# Fitting a nanobody to a charged helical surface

A surface crowded with carboxylates is awkward to bind, because each charge taken out of water needs a new polar partner. The site on this target, an FCD domain-containing protein from Streptosporangiaceae, posed that problem: its helices presented aspartates and glutamates around a tyrosine, with arginines close by.

Target sequence: MLDLYRVRRVLEGAAVRRKPSEEALTVIKEAVAEARRAAAQDDWQRVGTANIRFHQTLVSLNESPRIDEAMRQLLAELRLVFHVMENPRAFHEPFIERNLTLIGLIESGRPEEAAAYLDDYLDHAERLLIHAYEPNR

Starting nanobody: QVQLVESGGGLVQAGGSLRLSCAASGFTISDSYAAWYRQAPGKEREWVAAITGYRNTTKYADSVKGRFTISRDNAKNTVYLQMNSLKPEDTAVYYCYVQRDKKYWGQGTQVTVSA

Modelled complex:
């Protein structure tokens, strides 16, 4: 949790500035659709899996297999952290709508707006994990 | 009742300053993403500035960097946009946007900059 979000800000920040292919947009949008279906069934672990797929696909916009592998390892660490927390809904639910907003910003071709939104997005995600971890102590 | 209300717009001569306020009621803006957008007649709405919820990092569109400043006062539950060195091209309706879990938009406030 220490440096994970610093790396996410660098890799995902670069990714949101890139113009996605139609194929990448389709995969990213399907990840949000899957998260919505899972949320409708109260399946928050499946929502978490879909959100992880969203971020892996987002980072693939950098077109670097080395970056893809780094992100895969980073997301595997985050999945383990999520797995030990009591309330997965609290970690994942806010980001369904936020992911949809981010897709829209990327599609509109406004990279500075998308990057500003993502910076806050990642602050929000990090804060939720820190808050949930601290009350358990 | 949940709402965002912008104020502080008006008519100002080029080179002048205005301070826009965006007051939230029915929810708390602390730790929320906040942004200002603007829409000139016949143009699409464009992003102007943002302030992040947790770290209060500020970001600006190139067209306003160095002239505009976004800030937040959590005690007053209000977001501000200080606009200096105004130009006629800054003429627009300015909208406040806030998001944490839910998205909130204000109704807009008119800014008119005369030559």
């Amino acid at each position: 949790m220490l440096d994970l979000y610093r790396v996410r800000r660098v890799l995902e920040g670069a990714a949101v500035r890139r113009k996605p292919s139609e194929e990448a947009l389709t995969v990213i949008k399907e990840a949000v659709a899957e998260a919505r279906r899972a949320a409708a069934q109260d399946d928050w672990q499946r929502v978490g899996t879909a959100n992880i797929r969203f971020h892996q696909t987002l980072v693939s916009l950098n077109e670097s297999p080395r970056i893809d592998e780094a992100m895969r390892q980073l997301l595997a660490e985050l999945r383990l952290v999520f797995h030990v927390m009591e309330n997965p809904r609290a970690f994942h639910e806010p980001f369904i709508e936020r992911n949809l907003t981010l897709i829209g910003l990327i599609e509109s071709g406004r990279p500075e707006e998308a990057a500003a939104y993502l910076d806050d997005y990642l602050d929000h995600a990090e804060r939720l994990l820190i808050h949930a971890y601290e009350p358990n102590r | 009742q949940v709402q965002l209300v912008e104020s502080g717009g008006g008519l100002v001569q080029a080179g002048g300053s205005l301070r826009l306020s965006c007051a939230a009621s029915g929810f708390t803006i602390s730790d929320s993403y906040a942004a200002w957008y603007r829409q000139a007649p016949g143009k699409e709405r464009e992003w102007v500035a943002a302030i992040t919820g947790y770290r209060n990092t500020t970001k600006y569109a190139d067209s306003v960097k160095g002239r505009f400043t976004i800030s937040r006062d959590n005690a007053k539950n209000t977001v501000y946009l200080q606009m200096n060195s105004l130009k006629p091209e800054d003429t627009a309706v300015y909208y406040c946007y806030v998001q944490r879990d839910k998205k909130y938009w204000g109704q807009g406030t008119q800014v008119t900059v005369s030559a």

Numbering runs sequentially along each chain and follows no antibody convention. All structures and all gains or losses in binding were computed, and none was checked by experiment.

In the starting model, the binder's Tyr33 and Gln99 met target Tyr117, its CDR2 loop lay along target Asp119, Asp120 and Asp123, and its framework covered target Glu112 and Glu113. Each variant was made from, and compared with, the parent sequence, meaning the best design up to that point.

## CDR3 at the target's tyrosine

Mutating binder glutamine 99 to arginine was predicted to be very harmful. Gln99 had rested against target Tyr117 and hydrogen-bonded to it, whereas the variant could not be placed reliably. A longer, positive side chain may have been unwelcome near target Arg98.

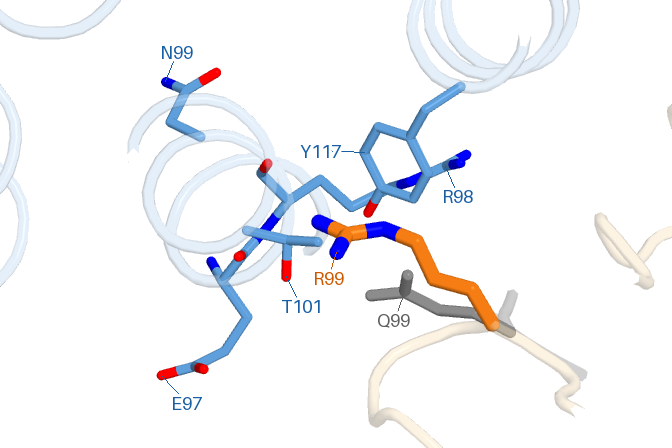
Glutamine 99 (gray) to arginine (orange), overlaid on the parent's pose, with target residues including Arg98 and Tyr117 in blue. Each close-up shows one of several predicted models, with close polar atoms joined by dashes; the description keeps to bonds found in a majority of the models.

## CDR2 and CDR1 along the aspartates

With binder arginine 55 changed to tyrosine, the modelled interaction got weaker. Arg55 had formed salt bridges to target Asp119 and Asp123, despite lying near the like charge of target Arg9. Tyrosine only leaned on Asp123, and a new bridge from binder Lys59 to Asp119 apparently did not compensate.

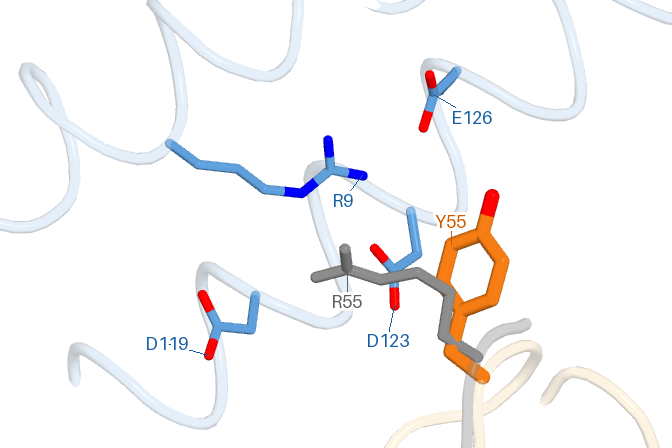
Arginine 55 to tyrosine, with target Arg9, Asp119, Asp123 and Glu126.

Changing the same arginine 55 to valine was computed to be strongly unfavorable. No dependable binding mode replaced the salt-bridged one. Valine's side chain offers no hydrogen bond and branches next to the backbone, and either feature could have troubled this loop.

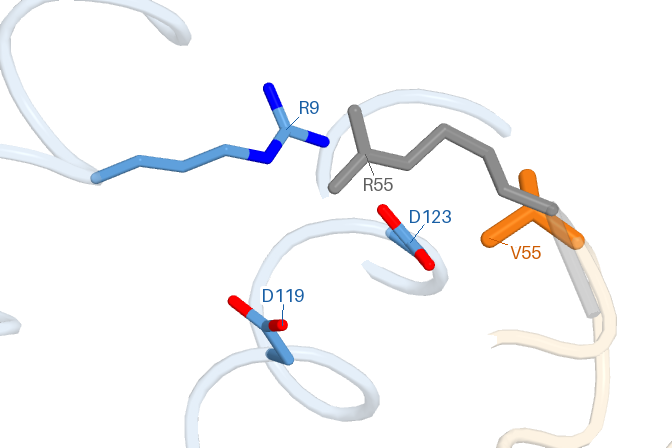
Arginine 55 to valine, near target Arg9, Asp119 and Asp123.

In CDR1, the mutation of tyrosine 33 to phenylalanine was predicted to weaken binding greatly. Tyr33 had lain against target Tyr117 and Asp120, and without its hydroxyl the complex became uncertain. That suggested a polar role for the hydroxyl, although the contacts showed no hydrogen bond to explain it.

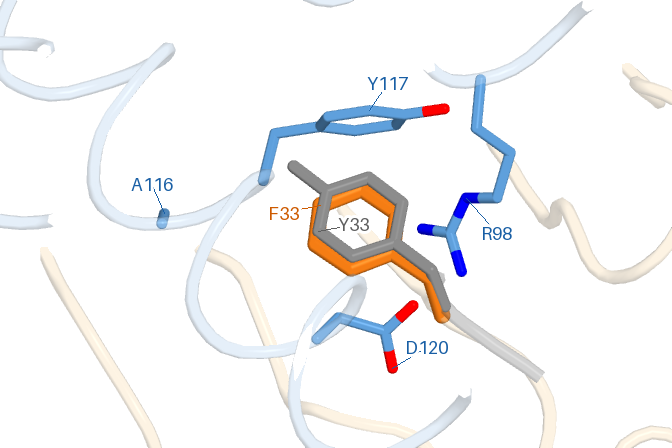
Tyrosine 33 to phenylalanine, with target Ala116, Tyr117 and Asp120.

The variant taking binder tyrosine 54 to alanine was far inferior by the score. The ring had covered target Asp123 and Arg127, while alanine reached only Arg127, so lost packing was the likely cost.

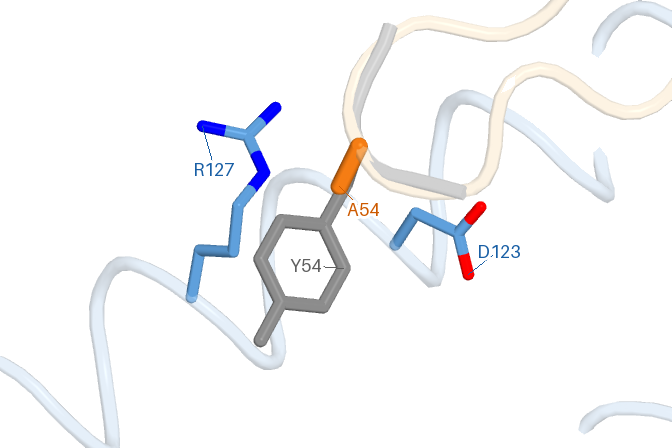
Tyrosine 54 to alanine, beside target Asp123 and Arg127.

Turning tyrosine 54 to aspartate made the modelled interaction much weaker. With the ring gone, the binder found no convincing position. A carboxylate might have paired with target Arg127, but repulsion from Asp123 and the missing aromatic surface probably mattered more.

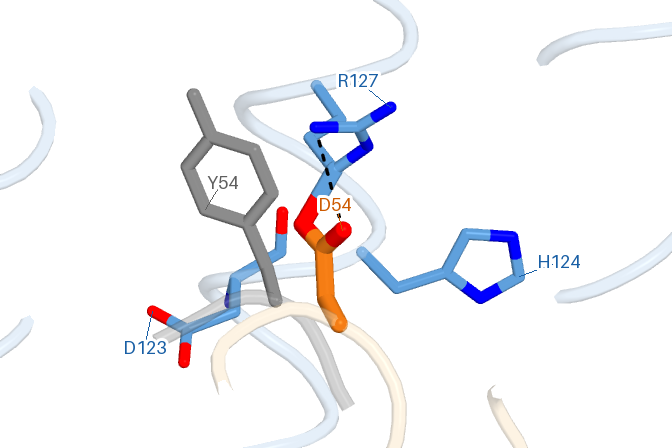
Tyrosine 54 to aspartate, with target Asp123, His124 and Arg127.

## The edge of CDR3

Mutating binder arginine 100 to lysine was predicted to be harmless, with no clear benefit. Arg100 had only grazed target Arg98 and His124. Lys100 made a backbone hydrogen bond with Arg98, and binder Tyr54 gained a hydrogen bond to His124. These additions brought no net advantage, and the parent sequence kept its arginine.

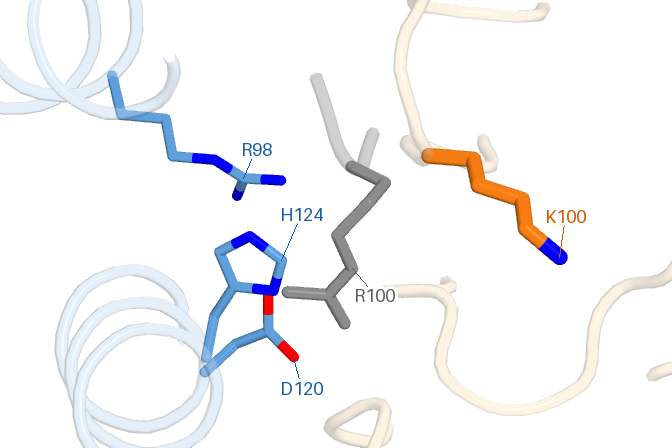
Arginine 100 to lysine, with target Arg98, Asp120 and His124.

## The CDR2 tip

Changing binder arginine 55 to serine was predicted to strengthen binding. The salt bridges gave way to side-chain and backbone hydrogen bonds with target Asp123. Binder Tyr54 also gained a backbone hydrogen bond to Asp123, and binder Lys59 settled against target Ala115 and Asp119. A small polar residue plausibly let the loop sit closer while relieving repulsion from target Arg9. Ser55 entered the parent sequence.

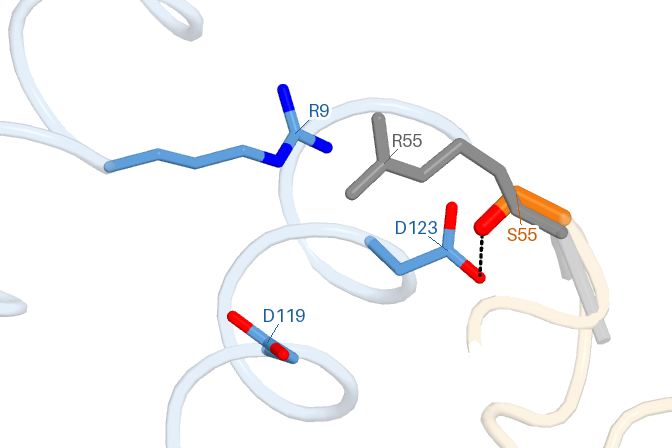
Arginine 55 to serine, with target Arg9, Asp119 and Asp123.

On that background, mutating binder tyrosine 54 to methionine was computed to be highly unfavorable. Tyr54 had by then spanned target Asp123, His124 and Arg127, but the variant gave no trustworthy arrangement. Flexible hydrophobic bulk seemed a poor substitute for a flat ring with a polar tip.

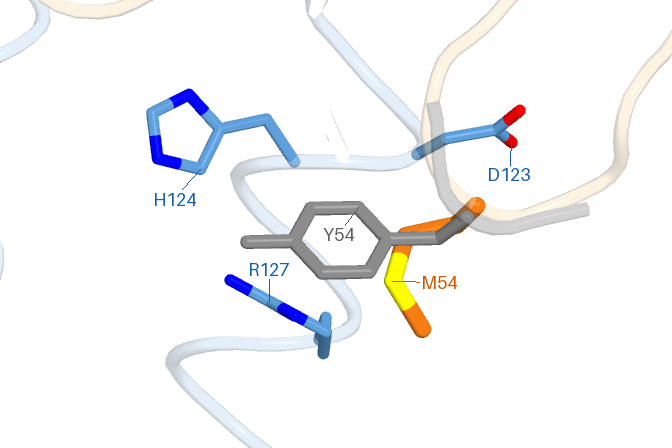
Tyrosine 54 to methionine, facing target Asp123, His124 and Arg127.

## CDR1 and the periphery

The mutation of binder tyrosine 33 to arginine was predicted to be severely harmful. Packing against target Tyr117 and Asp120 gave way to an ill-defined complex. Acidic neighbors were apparently not enough to make a positive charge useful in place of the ring.

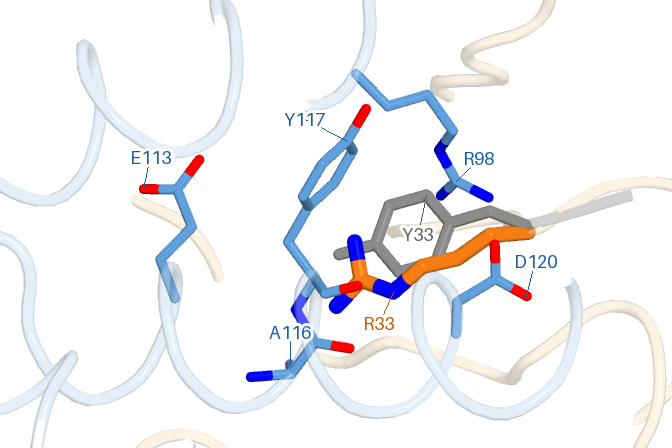
Tyrosine 33 to arginine, overlaid on the parent's pose, with target Arg98, Glu113, Tyr117 and Asp120.

The variant changing binder aspartate 31 to glycine was superior by the score. Neither residue touched the target consistently, and binder Lys59 lost its packing against target Asp119, so the contacts did not explain the gain. Extra backbone freedom or less negative charge near an acidic surface may have helped. Gly31 was carried forward with Ser55.

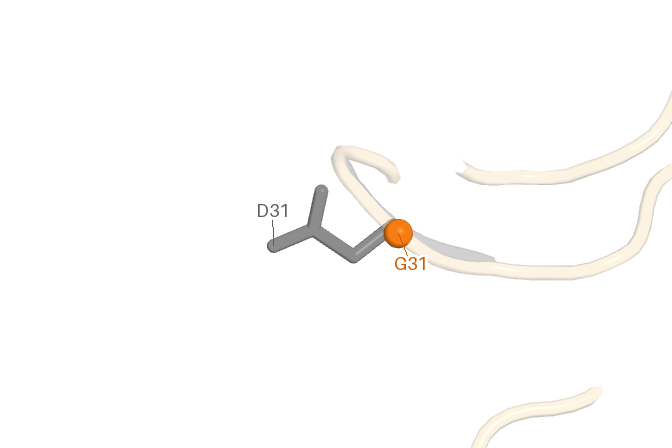
Aspartate 31 to glycine, with no target residue near enough to draw.

## CDR2 against the acidic helix

With binder serine 55 mutated to isoleucine, the modelled interaction got far weaker. The hydrogen bonds to target Asp123 disappeared, and the binder adopted a different pose, with a backbone hydrogen bond from Ile55 to target Asp120. As with valine, a branched, nonpolar side chain seemed ill suited here.

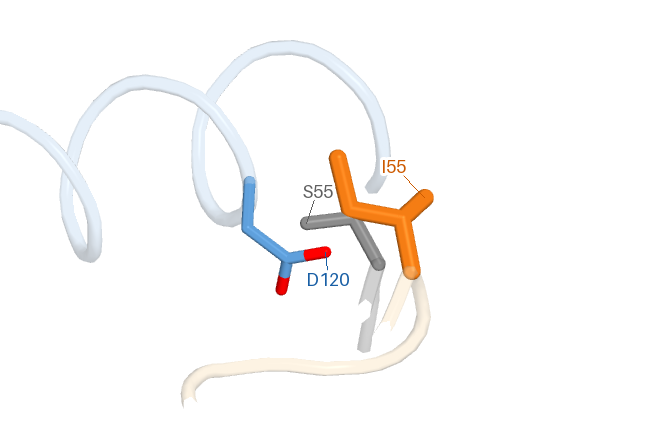
Serine 55 to isoleucine, with the parent binder overlaid on the new pose beside target Asp120.

Changing binder threonine 57 to glutamate was predicted to weaken binding. Threonine had just brushed target Asp119, and glutamate held no lasting contact. Repulsion between the carboxylates was a plausible cause.

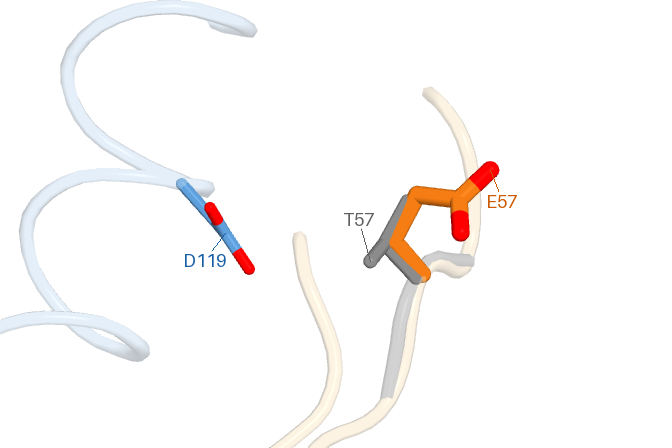
Threonine 57 to glutamate, near target Asp119.

Mutating binder threonine 52 to aspartate was computed to be very unfavorable. Thr52 had nestled among target Asp119, Asp120 and Asp123, whereas the variant had no well-defined placement. Pressing another carboxylate into that cluster was probably too costly.

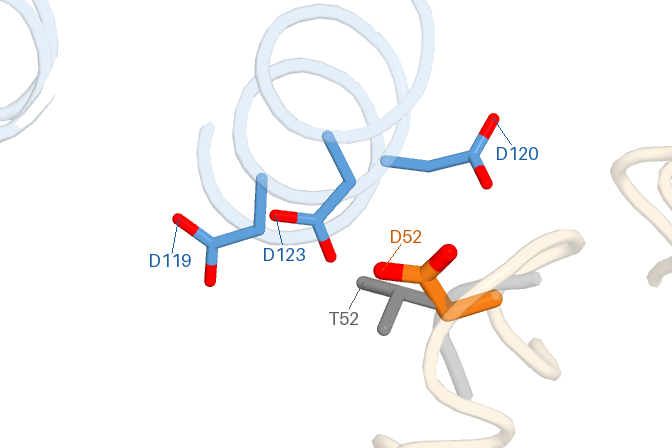
Threonine 52 to aspartate, among target Asp119, Asp120 and Asp123.

## CDR3 beside target Arg98

The mutation of binder glutamine 99 to glutamate was predicted to be helpful. Nearly identical in shape, Glu99 preserved the hydrogen bond and packing with target Tyr117 and added a salt bridge to target Arg98. Charge pairing would account for both this result and the opposite one with arginine. Glu99 joined the parent sequence.

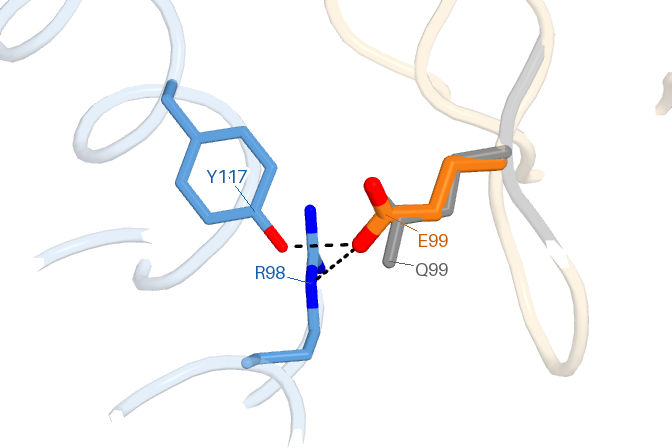
Glutamine 99 to glutamate, with target Arg98 and Tyr117.

## The whole interface

The best design combined Gly31, Ser55 and Glu99. It was far superior to the starting nanobody by the score, and its interface was predicted with confidence.

Final sequence: QVQLVESGGGLVQAGGSLRLSCAASGFTISGSYAAWYRQAPGKEREWVAAITGYSNTTKYADSVKGRFTISRDNAKNTVYLQMNSLKPEDTAVYYCYVERDKKYWGQGTQVTVSA

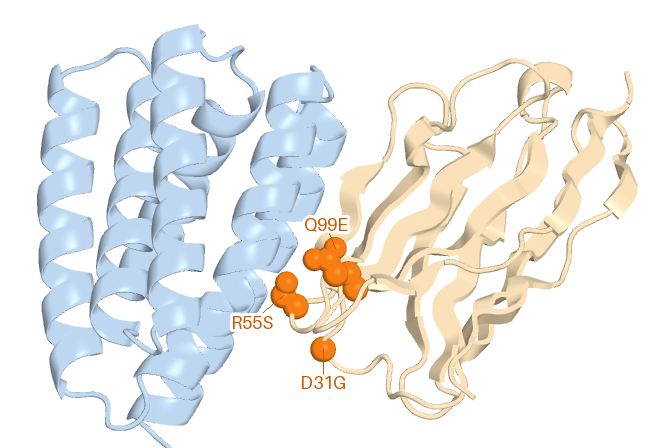
The final complex, with the target pale blue, the binder pale orange and the side chains that differ from the start as orange spheres.

The predictions favored a binder with tyrosine at both 33 and 54, the first against target Tyr117 and Asp120, the second across target Asp123, His124 and Arg127. Along the aspartates they preferred small, neutral, polar side chains, namely binder Thr52 and Ser55. They also favored glutamate at 99, where target Arg98 supplied a partner, and glycine over aspartate at 31, outside the contact area. Binder Tyr37, Trp47, Lys59 and Lys103 made supporting contacts but were never varied, while position 100 accepted arginine or lysine.

The changes to avoid, by these predictions, were replacing either tyrosine, adding acids at 52 or 57, placing a branched hydrophobic or aromatic residue at 55, and putting arginine at 99.